# Side-chain choices in a minibinder against pyocin immunity protein

The site on pyocin immunity protein posed a problem of mixed chemistry. Its strands and loops placed aromatic and aliphatic side chains among acidic and basic ones, so a binder had to cover nonpolar surface while accommodating charges that are costly to remove from water.

Target sequence: MNAATIDDLVKSLGRTYPEMIASGMYLPGGPPKGIFEDSDTVAVSPEPGIELGFWASSQRFEMLFISLLESFQGESIYKGSLPYQLEKRMDQGWIRSRYGEPLESRAPFKMPIRGMTGGWDIYRLPSIPKGTKAVFKYNAEMKVEDVVFELNERSHA

The starting binder, 65 residues in three helices: MTAAERMIQREGEEAREMPVLDIQLFLHDLKRMPVPEEDKAVHEVALETVDRVLNAAIREDDRRR

Computed backbone of the complex, before any changes:
Amino acid sequence: MNAATIDDLVKSLGRTYPEMIASGMYLPGGPPKGIFEDSDTVAVSPEPGIELGFWASSQRFEMLFISLLESFQGESIYKGSLPYQLEKRMDQGWIRSRYGEPLESRAPFKMPIRGMTGGWDIYRLPSIPKGTKAVFKYNAEMKVEDVVFELNERSHA
Amino acid sequence: MTAAERMIQREGEEAREMPVLDIQLFLHDLKRMPVPEEDKAVHEVALETVDRVLNAAIREDDRRR
């Protein structure tokens, strides 16, 4: 994938998987699958470091995960270009200096198994659709591990 | 009680108060974690635990709207 494909995916948030396929989107590895048959969320990963999250009940595209740094040794990361003037190596200082005060934030906290995380910041970036927000997830060193695009409001079935 | 079972009990209680986003990000990390053969069964239990915690958190968050 490249910046244009990522932008197309961000603009597709809220569409159903069948609508996205019918429009001609190439999503290898679909249809989206849950961890278990009764999972409320399902996902597909069309490329290393990219994951599309859907609600199982509505089949609506709700979250786009883009992995930029390894959270665990040996993870696949996204190596393509990014839209919206985002860079592959970013930290919280860079993000906050560029976009100002986040809409919401999470301070660093400890997660089971994972250990310390750097929390996250949420922004409504200038170039993304108004019903969509960007989440910058940080590691313990405050580097951006993942960028996540999601809808402001959860879709109902 | 295994480590996975202890995580289930603790995370189940905390999930009712956790932001859905925190659980979504954690589940995403767990799904991508490289797992040696000997740990695959424990890892699958951890995935199920967090997935069920996420389902409960979504349903609770929906009730508060």

Every structure and effect described here was predicted, and none rests on a binding measurement. Each variant was made from, and compared with, the working design, meaning the best one so far.

## 1. M7L, D22T and I58E

The M7L, D22T, I58E mutant was predicted to bind less avidly than the starting design. T22 kept a hydrogen bond to target W120 and met F109, but lost the salt bridge to R106. E58 still lay against target W55 while bringing negative charge near target E62. Either electrostatic change could have been responsible. Position 7 made no steady contact before or after.

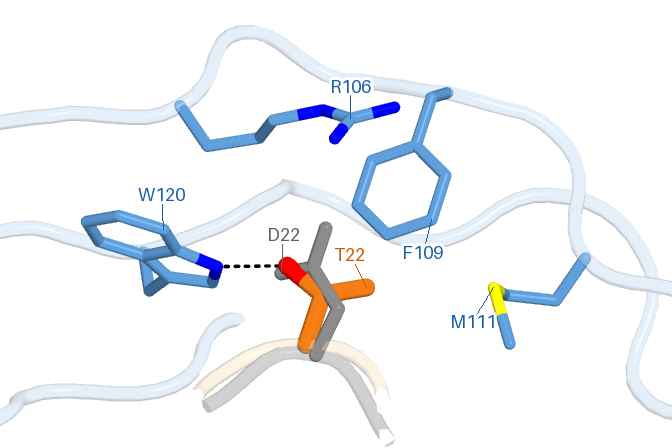
D22T with target R106, F109 and W120, showing the old side chain in gray, the new in orange and target residues in blue. These views use one predicted model apiece and draw its polar contacts as dashes; the discussion ignores those that don't recur across predictions.

## 2. L27P

With L27P, the binder was expected to bind far less tightly. L27 had rested against target I35, and the mutant could not be placed reliably on the target. Proline lacks the amide hydrogen needed within a helix, so it probably disrupted helix 2.

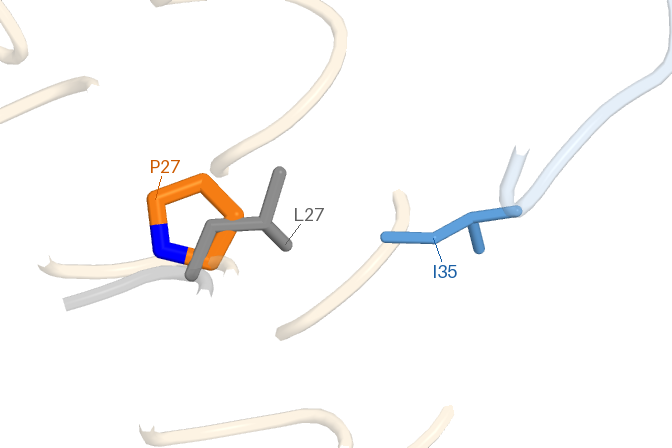
L27P beside target I35.

## 3. L54I

The L54I change hurt predicted binding. Both side chains only grazed target T41, so the contacts offered no explanation. The β-branched isoleucine may have fitted helix 3 less well.

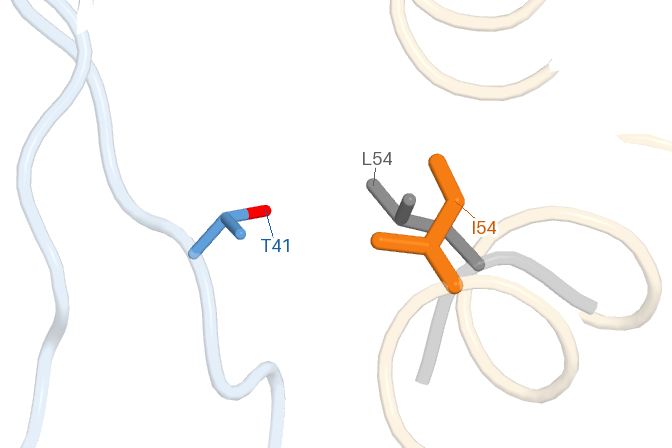
L54I beside target T41.

## 4. N55D

The N55D variant brought neither gain nor loss in computed affinity. Aspartate preserved the hydrogen bond from helix 3 to the backbone of target D40. It also put two carboxylates close together, apparently at little net cost.

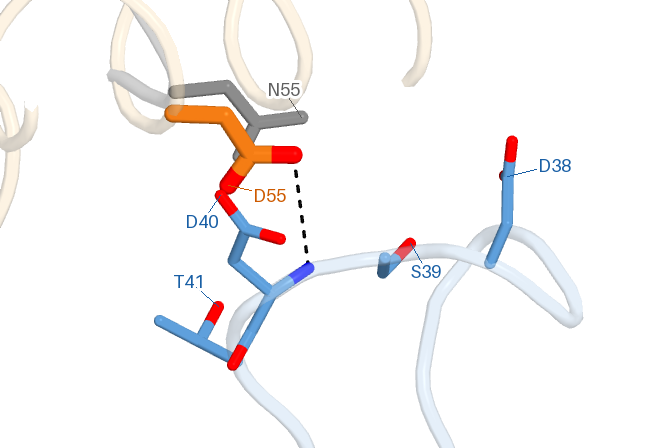
N55D with target D38, S39, D40 and T41.

## 5. K31I

What K31I did was reduce predicted binding. Isoleucine maintained the contact from helix 2 to target I35 but could not replace the salt bridge to target E51, which also lost contact with binder H28. Lysine offers both a hydrocarbon stem and a charged tip, and probably suited these unlike neighbors better.

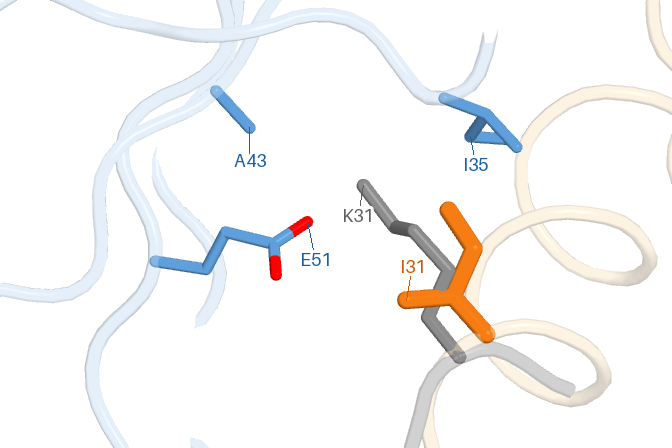
K31I with target I35, A43 and E51.

## 6. L54D

The modelled consequence of L54D for complex formation was a large loss. Position 54 again only brushed target T41, although elsewhere binder R32 and D51 came near like charges on the target. Taken with L54I, this suggested that leucine supported the binder's own structure, a role ill suited to a short, charged side chain.

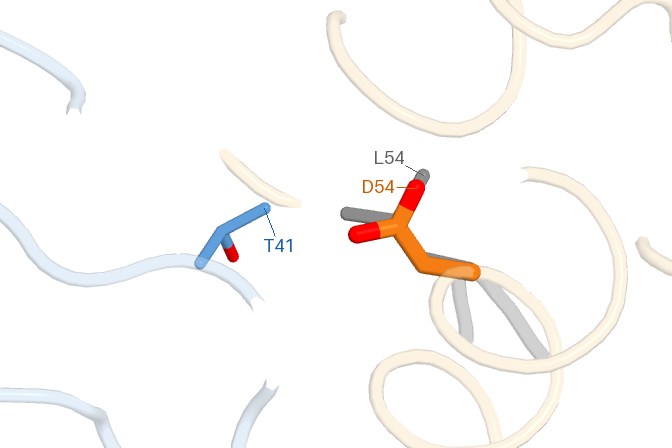
L54D beside target T41.

## 7. D51Q

The D51Q mutant was predicted to bind more avidly, and it became the working design. Aspartate on helix 3 had formed a hydrogen bond to target S39. Glutamine lay against target I35, F36 and S39 and hydrogen-bonded to T41. A neutral side chain plausibly suited this target loop, which combined hydrophobic residues with the acidic D38 and D40.

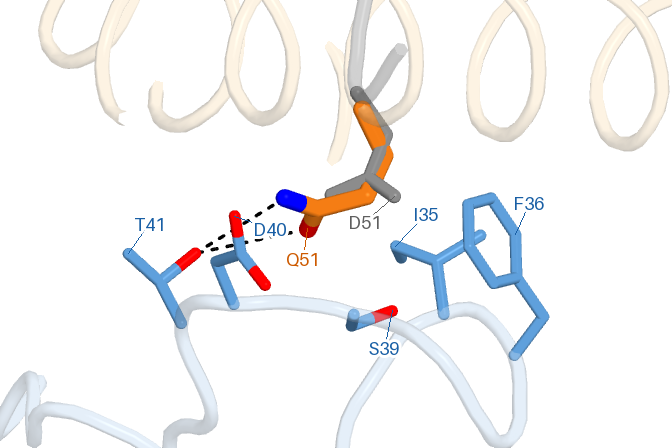
D51Q with target I35, F36, S39 and T41.

## 8. Q51A

With Q51A, the binder was expected to bind about as tightly. Alanine retained contact with target I35 and F36 but gave up S39 and the hydrogen bond to T41. The preceding gain therefore probably owed more to charge removal and nonpolar contact than to that bond. Q51 was retained.

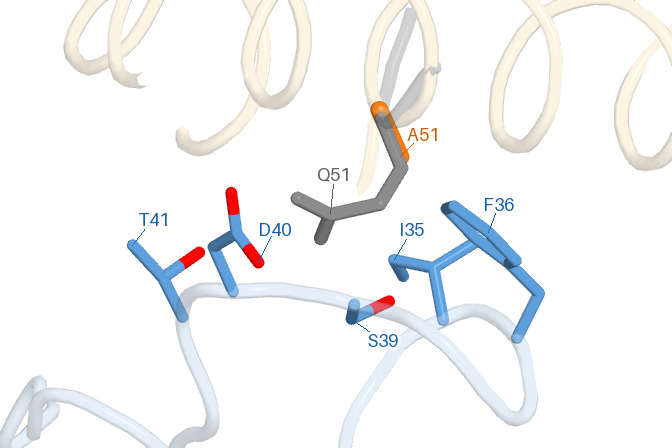
Q51A with target I35, F36, S39 and T41.

## 9. V20Y, F26S and H28K

Together, V20Y, F26S and H28K hurt predicted binding. All lay in helix 2. Y20 lost valine's contact with target R154, and S26 surrendered nearly all of phenylalanine's packing against target M111 and P112. K28 added a salt bridge to target E51. Lost packing may have outweighed the new ion pair, but the individual effects were not separated.

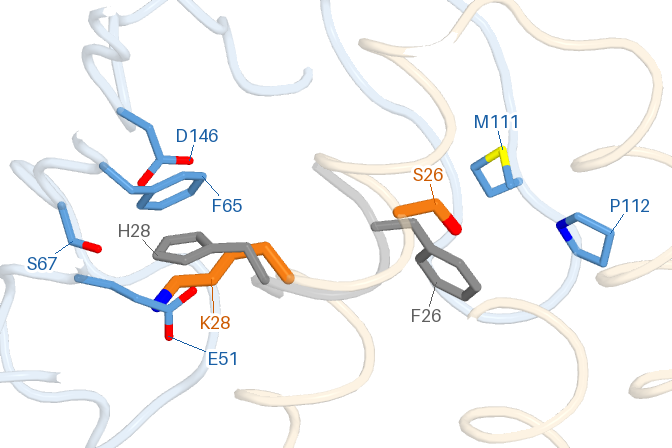
H28K and F26S with target E51, F65, M111 and P112.

## 10. L30Y

The L30Y variant offered no clear gain or loss in computed affinity and was set aside. Tyrosine reached from helix 2 to lie against target I113, which leucine had scarcely touched. Added contact alone was evidently not enough.

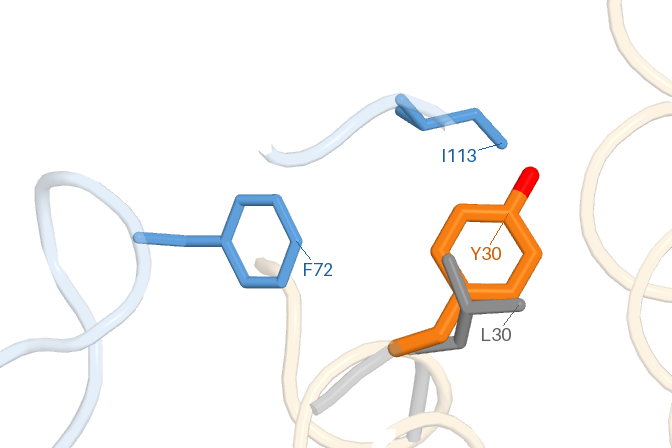
L30Y with target F72 and I113.

## 11. D61S

In essence, D61S left predicted binding as it was. Serine abolished a salt bridge from the end of helix 3 to target R154. Ion pairs at an interface's edge often contribute little because water competes for both partners, which may have applied here.

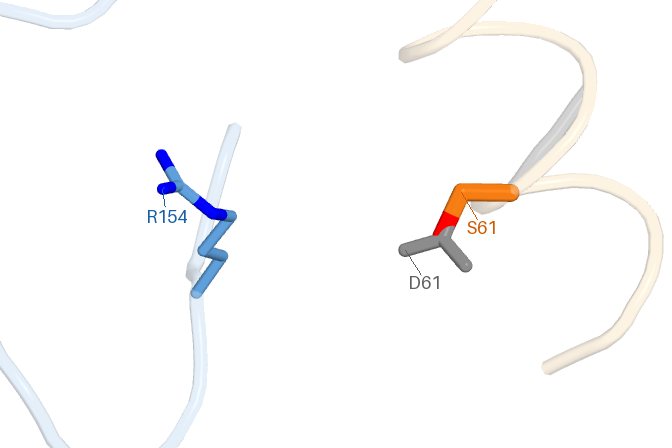
D61S beside target R154.

## 12. R59Y

For modelled complex formation, R59Y made no appreciable difference. Arginine on helix 3 had paired with target D38 and D40, whereas tyrosine found no lasting partner. These salt bridges also appeared dispensable.

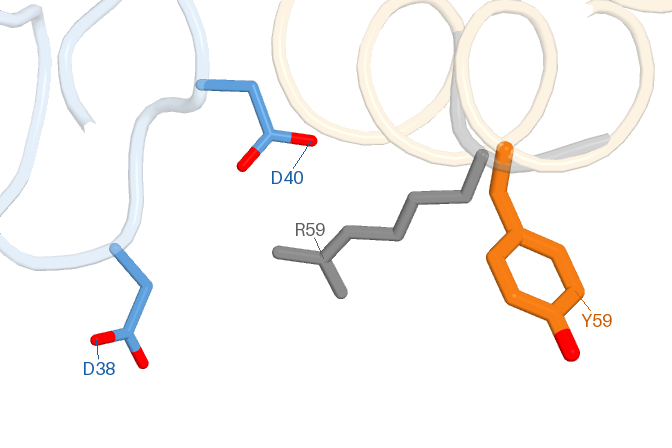
R59Y with target D38 and D40.

## 13. A3V, E11T and E44Q

The A3V, E11T, E44Q mutant was predicted to bind more avidly, and all three mutations were carried forward. The contacts explained little. In helix 1, V3 had no steady partner and T11 only skimmed target P112 and I113; in helix 3, Q44 just reached target I35. Removing two negative charges near nonpolar target surface may have helped, but no single mutation could be credited.

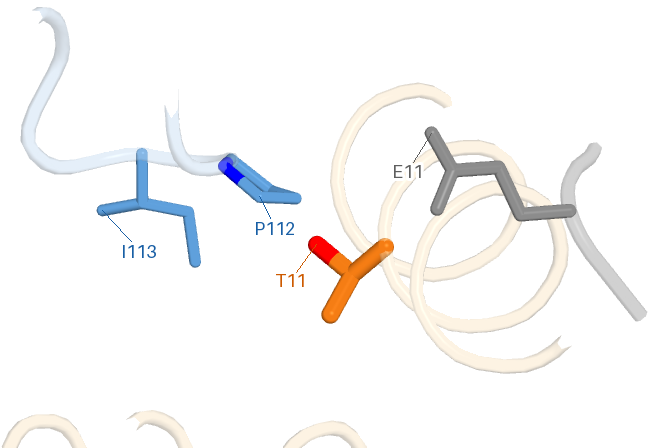
E11T with target P112 and I113, the old binder superimposed on the new pose.

## 14. K31I, N55Q and R59M

With K31I, N55Q and R59M, the binder was expected to bind about as tightly, and the working design stood. Salt bridges to target E51 and D40 disappeared, while Q55 kept a hydrogen bond to the D40 backbone. K31I alone had been unfavorable, so its cost seemed to depend on context. New contacts, including binder M18 with target P112 and binder L27 with target I35, may have compensated.

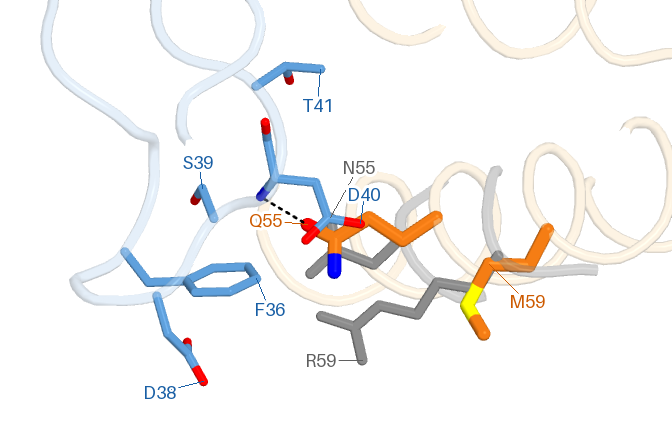
N55Q and R59M with target D38, S39 and D40.

## 15. F26M

The F26M change was neutral for predicted binding. Methionine covered target M111 and P112 as phenylalanine had, suggesting that nonpolar bulk sufficed without an aromatic ring.

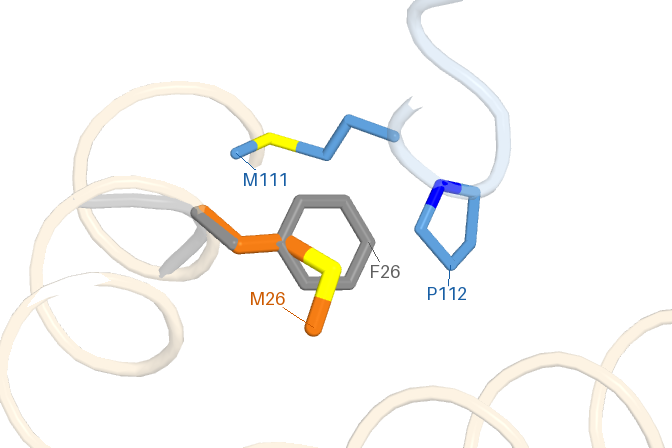
F26M with target M111 and P112.

## 16. Q51A

The Q51A variant, now made from the newer working design, again brought no gain or loss in computed affinity. Alanine touched target I35 and F36 without bonding to T41, supporting the inference that this hydrogen bond was optional. Glutamine stayed.

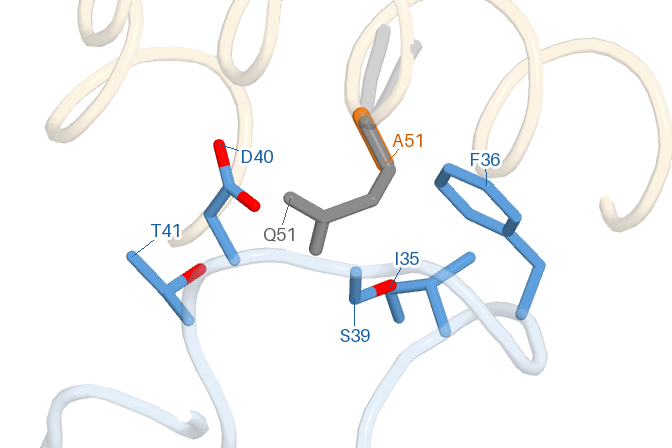
Q51A with target I35, F36, S39 and T41.

## 17. A46L

What A46L did was boost predicted binding, and it joined the working design. Alanine had made no steady target contact, whereas leucine extended from helix 3 to target I113. Binder M7, F26, L30 and M33 also touched that residue in the resulting complex, so leucine probably filled out a hydrophobic cluster around it.

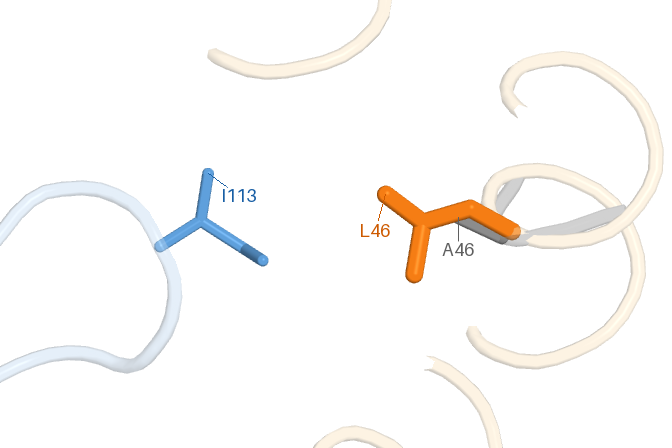
A46L beside target I113.

## 18. N55D

In this background, N55D again had little consequence for modelled complex formation. Aspartate held the backbone of target D40 despite the neighboring like charge. Target D38 lost both its backbone hydrogen bond to position 55 and its salt bridge to binder R59, so neither appeared essential. N55 remained.

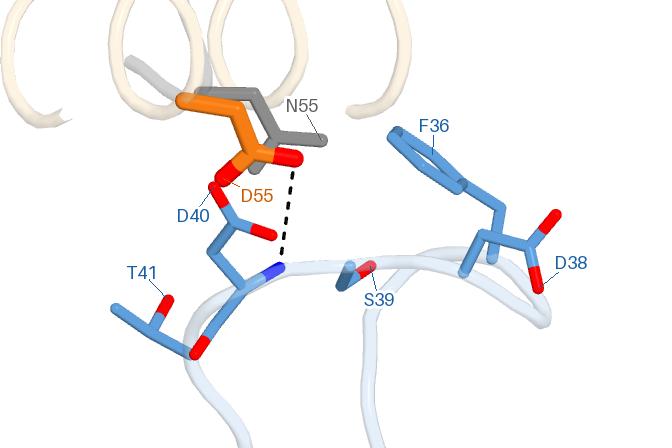
N55D with target D38, S39 and D40.

## 19. L25E, D29Y and P34V

The L25E, D29Y, P34V mutant was predicted to bind far less avidly. In helix 2, E25 gained a salt bridge to target R114 but lost leucine's contact with W120, while Y29 forfeited salt bridges to target R114 and K137. In the following loop, V34 touched target F72 instead of G74 and E75. Placing charge at a nonpolar position while removing it from a basic patch was a plausible cause, although no mutation was tested alone.

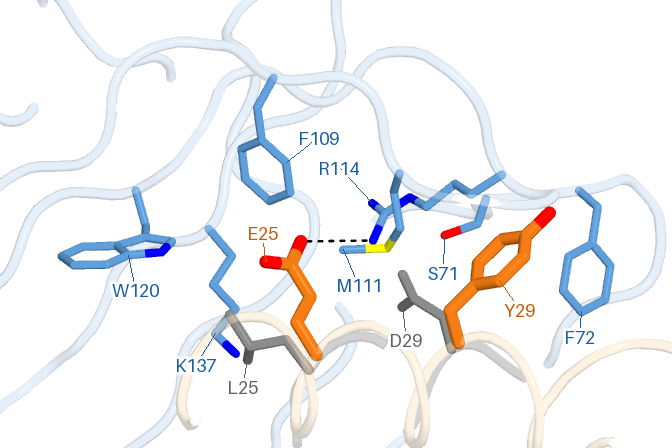
D29Y and L25E with target F72, R114, W120 and K137.

## What the target asks of a binder

The best design was variant 17, which carried A3V, E11T, E44Q, A46L and D51Q and ranked far above the start in predicted binding.

Its sequence: MTVAERMIQRTGEEAREMPVLDIQLFLHDLKRMPVPEEDKAVHQVLLETVQRVLNAAIREDDRRR

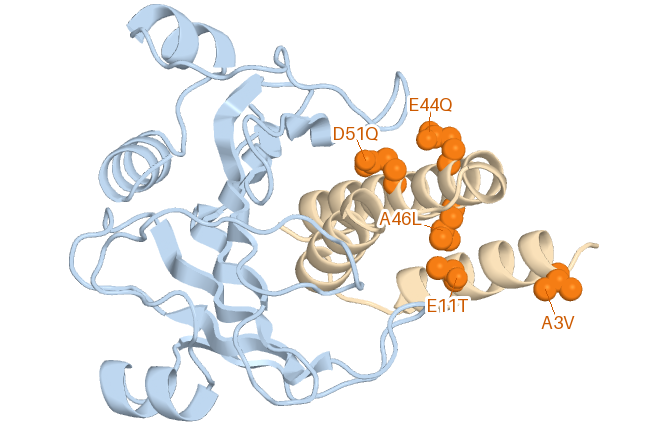
The final complex, with the target in pale blue, the binder in pale orange and side chains that differ from the start as orange spheres.

In this confidently modelled interface, helix 2 met the target's strands. Binder L21 and L25 covered target W120, while binder D22 paired with target R106, binder D29 with target R114 and K137, and binder K31 with target E51. The predictions favor preserving this pattern, although the evidence for positions 22, 25 and 29 came from combined mutations, L21 was never varied, and K31 was replaceable in one combination.

Against the target's loops, the predictions favor nonpolar bulk at binder position 26 for target M111 and P112, leucine at 46 for target I113, and an uncharged residue such as glutamine or alanine at 51 for target I35 and F36. They also favor V3, T11 and Q44 as a set, while allowing some latitude at binder positions 30, 55, 59 and 61. They argue against proline within helix 2, aspartate at 51, and replacing binder L54, which mattered even though it hardly met the target.